# Fitting an antibody to a Bacillales post-transcriptional regulator

The target is a post-transcriptional regulator from Bacillales, or possibly one domain of it.

Target sequence: MEMHHWYAQVASLCESKAEEFGLLGYENVGPKDIWECVVSTYKQEPPLHQLVNDILSLKPNKYMNYLMVQMYKNS

Starting antibody Fv: VH: QVQLVQSGAEVKKPGSSVKVSCKASGGTADYSSSSWVRQAPGQGLEWMGGINLKKGTTNYAQKFQGRVTITADESTSTAYMELSSLRSEDTAVYYCARLDLDILNDDVLDVEIIIIWGQGTTVTVSS VL: QSALTQPASVSASPGQSITISCTGTSSDVRKYKFLSWYQQHPGKAPKLLIFDISNLLSGVSHRFSGSKSGNTASLTISGLQAEDEADYYCSSLIGADVSVFGTGTKVTVL

Computed backbone of the complex, before any changes:
Amino acid sequence: MEMHHWYAQVASLCESKAEEFGLLGYENVGPKDIWECVVSTYKQEPPLHQLVNDILSLKPNKYMNYLMVQMYKNS
Amino acid sequence: QVQLVQSGAEVKKPGSSVKVSCKASGGTADYSSSSWVRQAPGQGLEWMGGINLKKGTTNYAQKFQGRVTITADESTSTAYMELSSLRSEDTAVYYCARLDLDILNDDVLDVEIIIIWGQGTTVTVSS
Amino acid sequence: QSALTQPASVSASPGQSITISCTGTSSDVRKYKFLSWYQQHPGKAPKLLIFDISNLLSGVSHRFSGSKSGNTASLTISGLQAEDEADYYCSSLIGADVSVFGTGTKVTVL
């Protein structure tokens, strides 16, 4: 599933979420990291409003779960 | 629920080897690793190495590279740490620790993480 | 360069708050992942208090809290009690099965 055409439309949201995480002590998270995390959960392309909501509702612990799984997959 | 039970205390002479076991009482996970941490008397925790239990990949702290071997036996749910060429400064309590990751509902954002420690194994190296 | 440095000791009176720092020696803060905190009473295995900066484990007192800024993490114990007298270690993953522990901090309740 390729969703890169949506990234430009939500990039500022991803940037805001990454900054939010940084303020909570979860630094070194960029907007692309947020993007890749959120889109990793979709089996089919969602409507834009679902994508927006999933970015806005993403919490640090959910992102860190994703990161840990990626670390184990790539080890 | 999951428990780690380690083998009993050992007294060893310099130059010999010790092999400590760590048996898990259950716990299958999508991803799992076993680590070994030691603590000399009055000192801090020191990571020695670990093994990815699914892939069998091992990593060792540089200090122990060449002297430590970590293995696992899936059929008995037991991990092992062997430290060779023992010296008096290897006198310590040796702990095993296990990290389990379960991916719930095929959703990598919904993960259960369990970290547990064994009771420790005292190894004394004296002439 | 993947060391974690903590103060050797911290002390305070019952009811006070203390903060324990944990500072990475590497300037690349991306190396220190899943920064966690352990409590260890004498003769016992370490007990995990906080996983991944600020997530308290079930059954851990809410008097414990964690935060991180840059390559420095902090564990705060509010309302200090006698049973909080123990050694405290931060830890980090620098790979899937590669860990590093902080130098440890002895907390003394006066």
């Amino acid at each position: 599933m390729e969703m890169h055409h949506w990234y430009a439309q939500v990039a500022s949201l991803c940037e805001s979420k990454a900054e939010e995480f940084g303020l909570l002590g979860y630094e070194n998270v960029g907007p692309k990291d947020i993007w890749e995390c959120v889109v990793s959960t979709y089996k089919q392309e969602p409507p834009l409003h679902q994508l927006v909501n999933d970015i806005l509702s993403l919490k640090p612990n959910k992102y860190m779960n994703y990161l840990m799984v990626q670390m184990y997959k790539n080890s | 629920q999951v428990q780690l039970v380690q083998s009993g205390a050992e007294v060893k002479k310099p130059g010999s080897s010790v092999k400590v076991s760590c048996k898990a009482s259950g716990g299958t996970a999508d991803y799992s690793s076993s680590s070994w941490v030691r603590q000399a008397p009055g000192q801090g925790l020191e990571w020695m190495g670990g093994i990815n239990l699914k892939k069998g990949t091992t990593n060792y702290a540089q200090k122990f590279q060449g002297r430590v071997t970590i293995t696992a036996d899936e059929s008995t749910s037991t991990a092992y740490m062997e430290l060779s060429s023992l010296r008096s400064e290897d006198t310590a309590v040796y702990y095993c620790a296990r990290l389990d990751l379960d991916i719930l509902n095929d959703d990598v954002l919904d993960v259960e993480i369990i970290i547990i420690w064994g009771q420790g194994t005292t190894v004394t190296v004296s002439s | 360069q993947s060391a974690l440095t903590q103060p050797a000791s911290v002390s305070a009176s019952p009811g006070q708050s203390i903060t324990i720092s944990c500072t990475g020696t590497s300037s690349d803060v991306r190396k220190y992942k899943f920064l966690s905190w352990y409590q260890q009473h004498p003769g016992k295995a370490p007990k995990l208090l906080i996983f991944d900066i600020s997530n308290l484990l079930s059954g851990v007192s809410h008097r414990f809290s964690g935060s991180k800024s840059g390559n420095t993490a902090s564990l705060t114990i509010s309302g200090l009690q006698a049973e909080d007298e123990a050694d405290y270690y931060c830890s980090s993953l620098i790979g899937a099965d590669v860990s590093v522990f902080g130098t440890g901090t002895k907390v003394t309740v006066l």

The site centers on a C-terminal helical stretch presenting Met64, Leu67, Met68, Val69, Met71 and Tyr72. Beside this hydrophobic surface lie the target's Thr41, Lys62 and a loop containing Tyr26. Numbering is sequential along each chain. All structures and changes in binding here come from computation, not from measurement.

## Around target Met68 and Tyr72

Each variant is compared with the working design, the best so far, initially the starting Fv. The first is light-chain Phe34→Lys/Asn55→Met. Phe34 rests against target Met64, Leu67, Met68 and Met71, while Asn55 grazes target Tyr26. The variant ranks far worse, and no reliable complex emerges. A plausible cause is the cost of burying a charge where an aromatic ring covered nonpolar side chains.

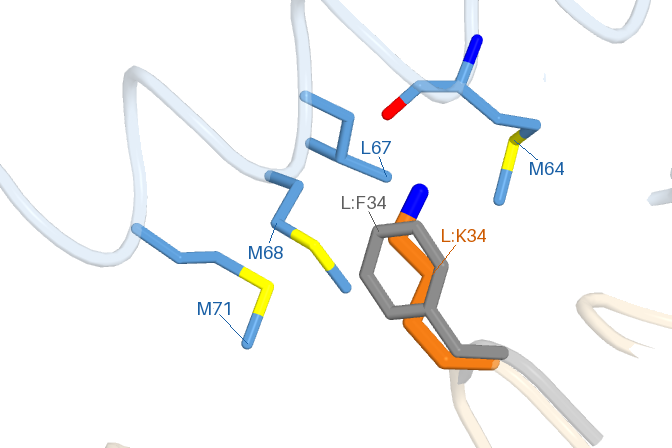
Light-chain Phe34→Lys is overlaid on the earlier pose, with the old side chain gray, the new one orange, and target Met64, Leu67, Met68 and Met71 blue. Each close-up shows one of several predicted models, with close polar atoms joined by dashes; the discussion ignores those that don't recur across predictions.

Heavy-chain Tyr31→Arg comes with light-chain Leu93→Tyr. Tyr31 lies against target Tyr72 and Lys73, and Leu93 just reaches target Met68 and Met71. The pair is computed to be strongly unfavorable, leaving the binding geometry uncertain. Arginine may be repelled by Lys73, or the rigid new ring may fit poorly.

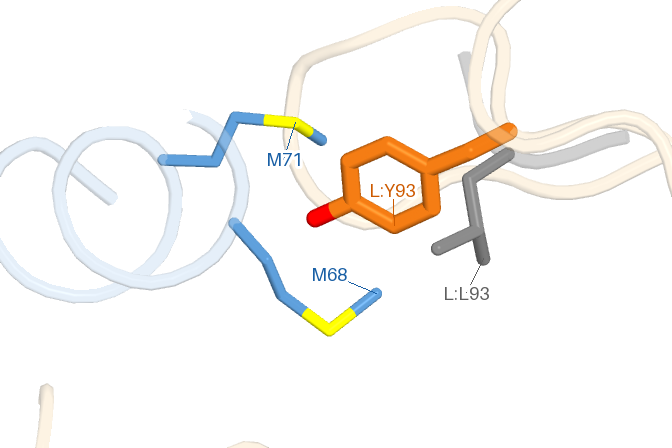
Light-chain Leu93→Tyr is overlaid on the earlier pose beside target Met68 and Met71.

Next, heavy-chain Val111→Glu joins light-chain Arg30→Lys/Asn55→Pro. The original residues meet target Asn65, Asn28 and, faintly, Tyr26, respectively. This variant ranks worse. Glu111 hydrogen-bonds to Asn65 through its backbone, but neither light-chain replacement keeps steady contact. Heavy-chain hydrogen bonds to target Tyr72 and Ser75 also disappear, perhaps outweighing the gain.

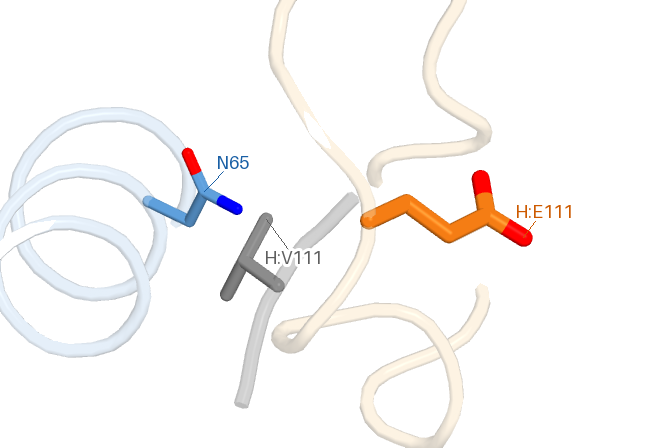
Heavy-chain Val111→Glu appears near target Asn65, with the old binder overlaid on the new pose.

Heavy-chain Val111→Thr and light-chain Ala96→Phe alter the same Asn65 contact and an alanine that touches target Tyr72 and hydrogen-bonds to it through the backbone. The result is computed to be unfavorable. Phe96 reaches target Met68, Met71, Tyr72 and Ser75, but Thr111 disengages, and heavy-chain Ser33 and Leu99 lose Tyr72. The new ring may displace existing contacts.

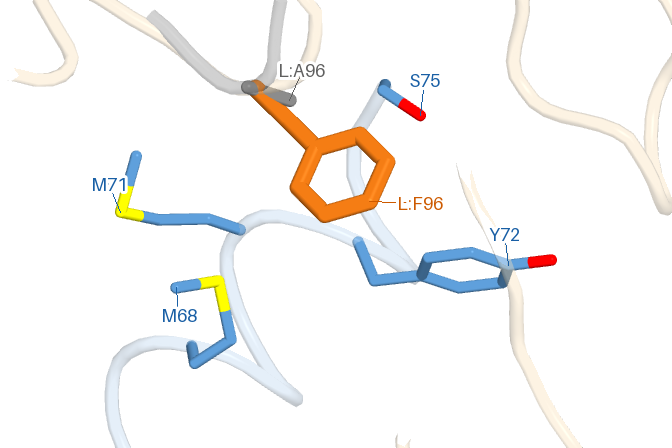
Light-chain Ala96→Phe is shown with target Met68, Met71, Tyr72 and Ser75.

In heavy-chain Ser32→Tyr/Leu99→Glu, the serine has no steady target partner, while the leucine presses against target Met68 and Tyr72. The variant ranks much worse and cannot be placed with confidence. Burying a carboxylate is a likely penalty, although the added tyrosine may contribute.

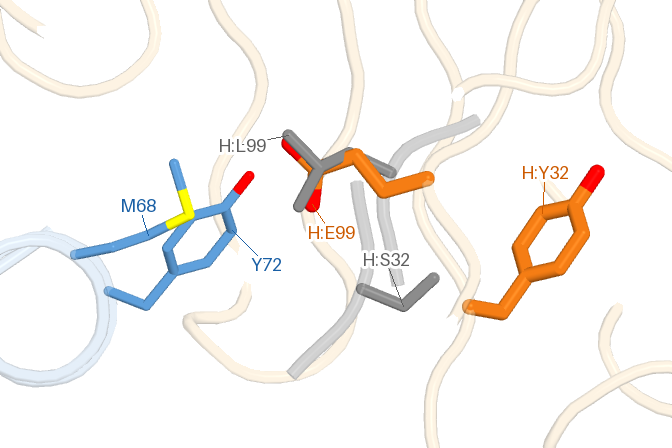
Heavy-chain Ser32→Tyr/Leu99→Glu is overlaid on the earlier pose beside target Met68 and Tyr72.

Heavy-chain Ser33→Ala/Lys55→Ile accompanies light-chain Phe34→Arg. Ser33 hydrogen-bonds to target Tyr72, Lys55 bonds to the target backbone at Lys73 and Ser75, and Phe34 covers the methionine-rich patch. These swaps are computed to be highly unfavorable, with no dependable pose. Charge at position 34 is again suspect, but two hydrogen-bonding side chains are removed as well.

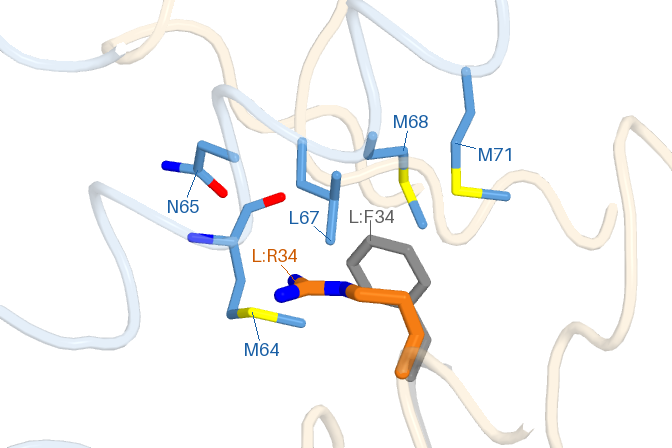
Light-chain Phe34→Arg is overlaid on the earlier pose among target Met64, Leu67, Met68 and Met71.

Light-chain Asn55→Ile/Leu93→Gln changes marginal contacts, the former with target Tyr26 and the latter with Met68 and Met71. It ranks worse. Ile55 now meets target Asn61, Gln93 meets Met71, and heavy-chain Asp110 forms a salt bridge with target Lys62. Losses elsewhere may matter more, including heavy-chain Ile113's contact with Met68.

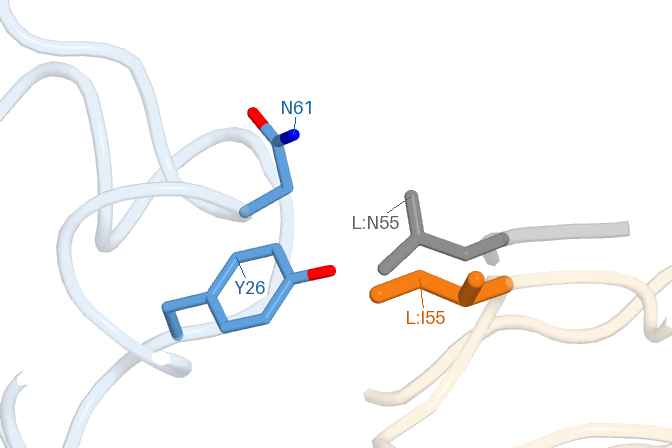
Light-chain Asn55→Ile is shown with target Tyr26 and Asn61.

Heavy-chain Tyr31→Trp/Asn52→Trp replaces the ring against target Tyr72 and Lys73 and the amide bonded to target Ser75. The ranking is far worse, and the modelled complex is unreliable. Two indole rings may be too bulky for this end of the helix.

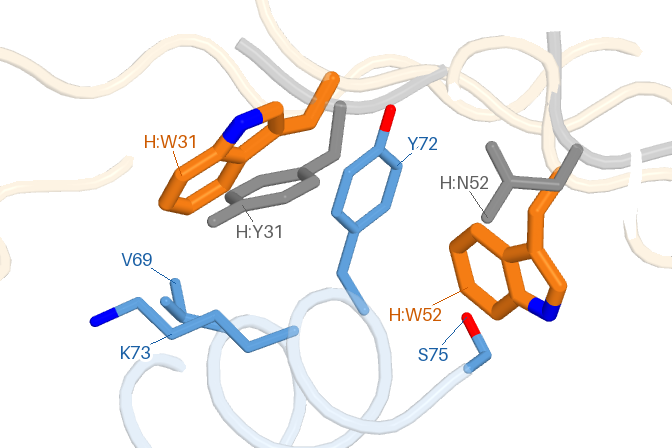
Heavy-chain Tyr31→Trp/Asn52→Trp is shown with target Val69, Tyr72, Lys73 and Ser75.

## CDR-H3 and neighboring loops

Heavy-chain Ser32→Leu/Leu109→Phe changes the noncontacting serine and a leucine that sits against target Thr41 and Lys62, its backbone bonded to Lys62 and Asn65. The combination is computed to be very unfavorable. Without a trustworthy pose, crowding at either position is only a possible explanation.

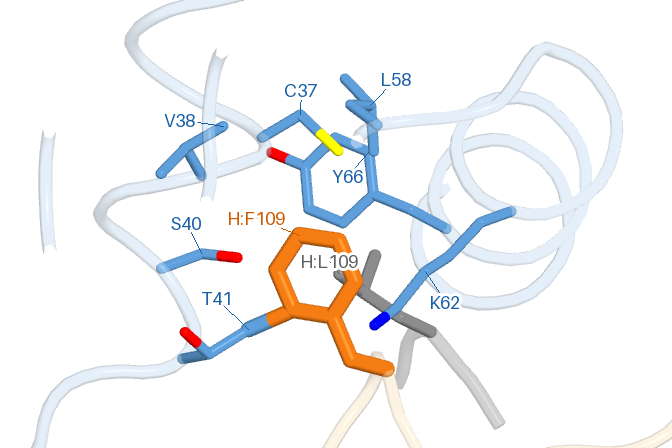
Heavy-chain Leu109→Phe is shown with target Cys37, Thr41, Lys62 and Tyr66.

Heavy-chain Ser33→Asp/Asp110→Asn is paired with light-chain Gly95→Lys. Ser33 bonds to target Tyr72, while Asp110 and Gly95 skim target Lys62 and Met71, respectively. The variant ranks far worse, and its contacts cannot be assigned. Aspartate may be poorly accommodated beside the tyrosine ring.

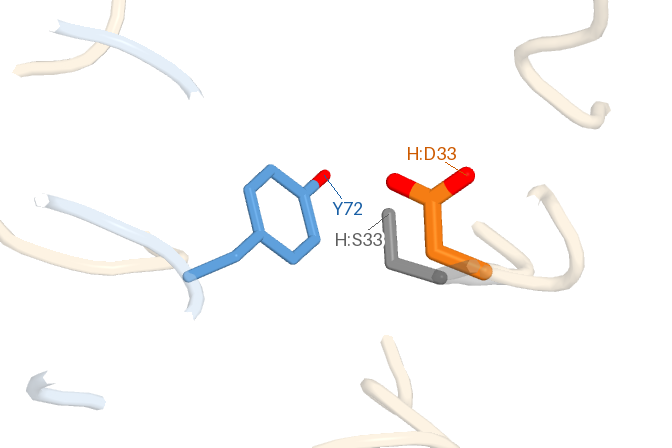
Heavy-chain Ser33→Asp is overlaid on the earlier pose beside target Tyr72.

In heavy-chain Leu101→Ile/Val108→Ile, the leucine contacts target Met68 and Tyr72. The valine contacts target Tyr66 and Val69 and shares a backbone hydrogen bond with Tyr66. The pair is computed to be favorable and enters the working design. Both isoleucines retain the packing partners, although that hydrogen bond disappears. Light-chain Asp52 gains a hydrogen bond to target Tyr26, and light-chain Leu93 settles against Met68. Changing shape while preserving hydrophobicity may refine the fit.

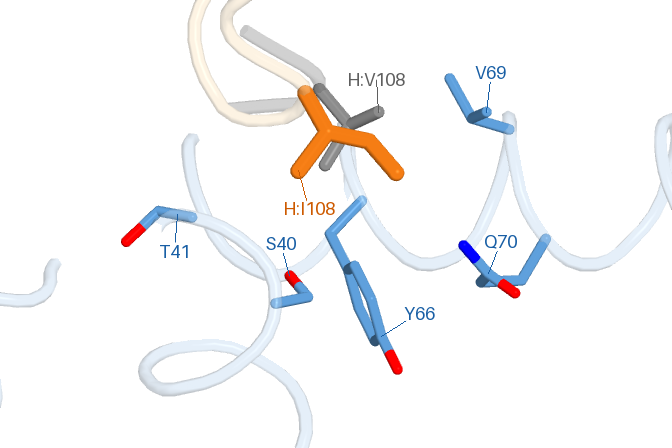
Heavy-chain Val108→Ile is shown with target Thr41, Tyr66 and Val69.

Heavy-chain Ser33→Ile/Ile101→Phe/Leu109→Ile alters two neighbors of target Tyr72 and the leucine against target Thr41 and Lys62. It ranks much worse. The replacements keep those partners, but position 109 loses its backbone bond to target Asn65, and heavy-chain Leu99 loses both Met68 and Tyr72. Added bulk may push Leu99 aside.

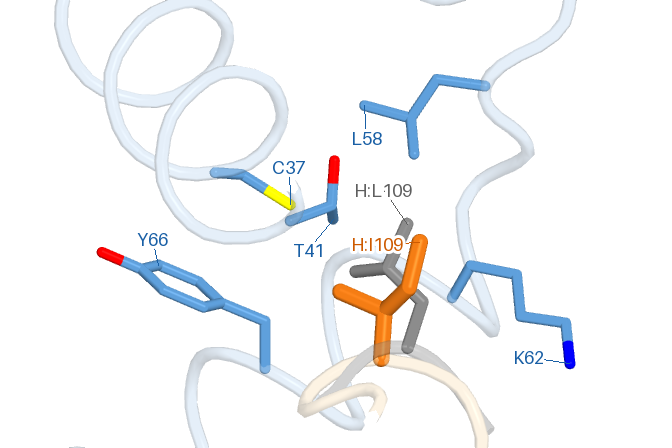
Heavy-chain Leu109→Ile is shown with target Thr41, Lys62 and Tyr66.

Light-chain Leu93→Arg/Gly95→Leu replaces a leucine now resting on target Met68 and Met71 and a glycine that brushes Met71. The ranking is essentially unchanged, and neither swap is kept. Both new side chains make only glancing contact, suggesting that close packing here is dispensable.

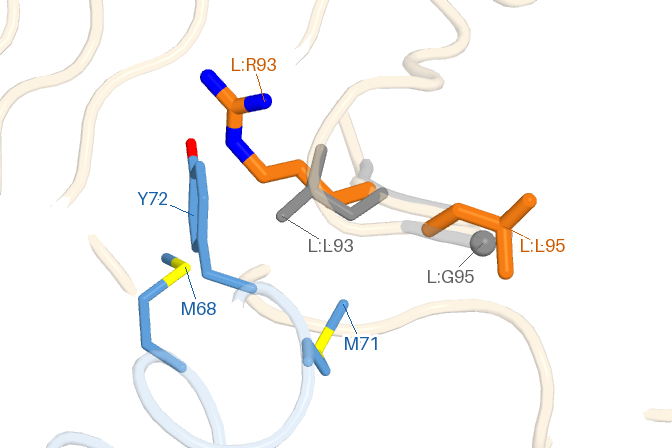
Light-chain Leu93→Arg/Gly95→Leu is shown with target Met68, Met71 and Tyr72.

Heavy-chain Ile108→Val/Asp110→Asn restores valine at the contact with target Tyr66 and Val69 and removes a charge near target Lys62. The effect is computed to be about neutral, so the working design stands. Val108 regains its backbone bond to Tyr66 but loses Val69, possibly an even trade. Asn110 makes no steady contact.

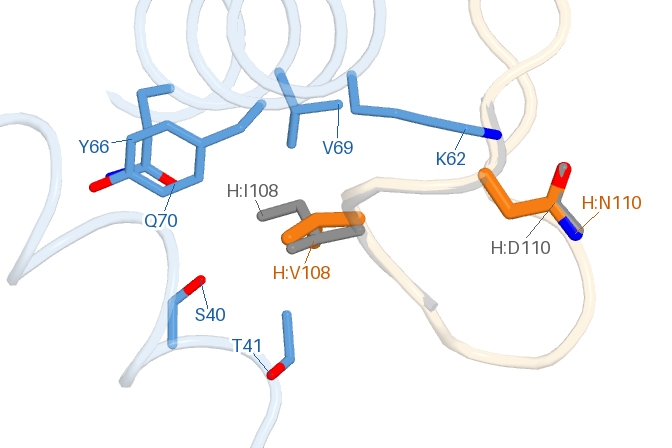
Heavy-chain Ile108→Val/Asp110→Asn is shown with target Lys62, Tyr66 and Val69.

## The ends and flanks of the target helix

Heavy-chain Asn52→Val and light-chain Asp97→Pro replace two hydrogen-bond partners of target Ser75, with Asp97 also lying against target Tyr72. This variant ranks better and becomes the working design. Val52 and Pro97 only brush the target, but Tyr72 gains contact with light-chain Ala96, and its backbone accepts a hydrogen bond from heavy-chain Lys55. The benefit may therefore be indirect, through loop shape.

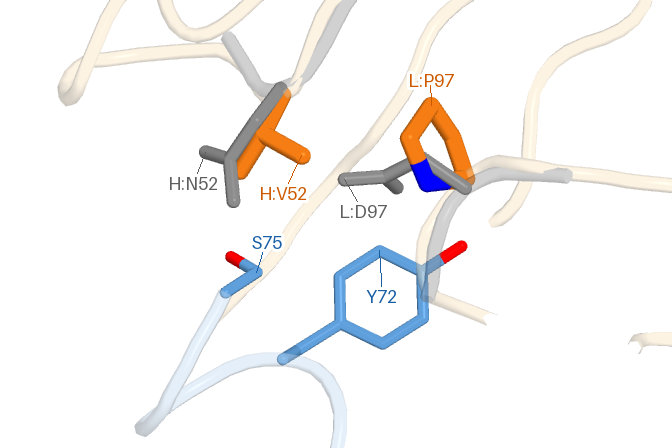
Heavy-chain Asn52→Val and light-chain Asp97→Pro are shown with target Tyr72 and Ser75.

Heavy-chain Leu109→Gln joins light-chain Phe34→Met/Gly95→Tyr. Leu109 touches target Thr41 and Lys62, Phe34 covers the methionine-rich patch, and Gly95 grazes target Met71. The variant ranks about the same and is set aside. Gln109 keeps both partners and bonds to the backbone of target Cys37, while Tyr95 stays peripheral. Met34 still contacts target Met64 and Met68, plausibly because it remains nonpolar, unlike lysine or arginine.

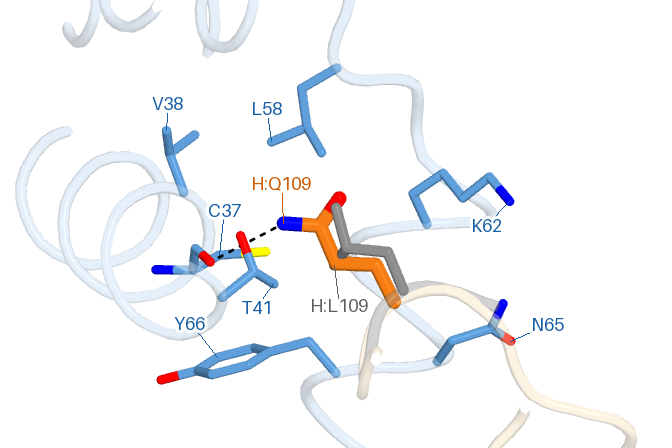
Heavy-chain Leu109→Gln is shown with target Cys37, Thr41, Lys62 and Asn65.

In heavy-chain Ser34→Val/Asp102→Asn/Ile108→Thr, only the isoleucine has steady target partners, Tyr66 and Val69. The swaps are computed to be favorable and are carried forward. Val34 and Asn102 remain out of steady contact, while Thr108 exchanges its packing for a backbone hydrogen bond to target Lys62. Heavy-chain Leu109 picks up Tyr66, and heavy-chain Asp107 and Asp110 form salt bridges with target Lys43 and Lys62, respectively. A repositioned CDR-H3 may explain the gain, though no single swap can be credited.

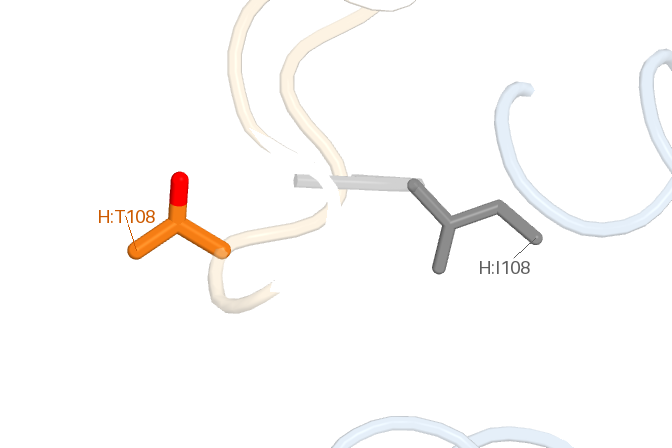
Heavy-chain Ile108→Thr appears with the old binder overlaid on the new pose and no target residue near enough to draw.

Heavy-chain Tyr31→Gly/Asp106→Asn comes with light-chain Gly95→His. Tyr31 rests on target Tyr72 and Lys73, while Asp106 and Gly95 just reach target Thr41 and Met71. The variant ranks worse. His95 stays marginal, Gly31 and Asn106 lack steady contact, and both CDR-H3 salt bridges disappear. Losing the ring and those bridges probably contributes.

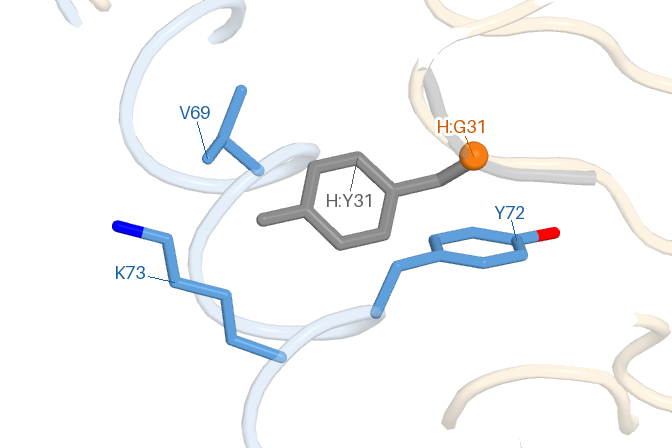
Heavy-chain Tyr31→Gly is shown with target Val69, Tyr72 and Lys73.

## The whole interface

The best design carries heavy-chain Ser34→Val/Asn52→Val/Leu101→Ile/Asp102→Asn/Val108→Thr and light-chain Asp97→Pro. It ranks far better than the start, and its interface is predicted with confidence.

Final sequences: VH: QVQLVQSGAEVKKPGSSVKVSCKASGGTADYSSVSWVRQAPGQGLEWMGGIVLKKGTTNYAQKFQGRVTITADESTSTAYMELSSLRSEDTAVYYCARLDINILNDDTLDVEIIIIWGQGTTVTVSS VL: QSALTQPASVSASPGQSITISCTGTSSDVRKYKFLSWYQQHPGKAPKLLIFDISNLLSGVSHRFSGSKSGNTASLTISGLQAEDEADYYCSSLIGAPVSVFGTGTKVTVL

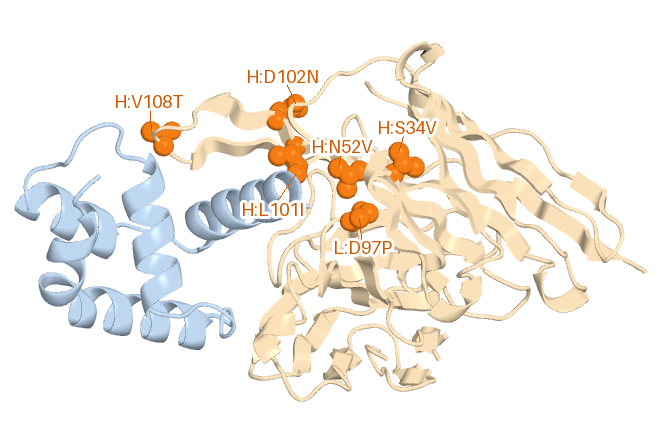
The final complex shows the target in pale blue and the binder in pale orange, with side chains that differ from the start as orange spheres.

The predictions favor a close hydrophobic fit around target Met68 and Tyr72. It comes from tyrosine at heavy-chain 31, aliphatic side chains at heavy-chain 99, 101 and 113, and phenylalanine, or perhaps methionine, at light-chain 34. A small serine at heavy-chain 33 and lysine at heavy-chain 55 add hydrogen bonds near the helix end. Along the flank, the models favor valine at heavy-chain 111, accept leucine or glutamine at 109, and pair aspartates 107 and 110 with target lysines.

The predictions disfavor variants that put charge at light-chain 34 or heavy-chain 31, 33 or 99, or crowd target Tyr72 with larger rings. Because every variant combines swaps, these preferences remain inferences. The favored changes are modest in size and preserve the central packing while adjusting the loops around it.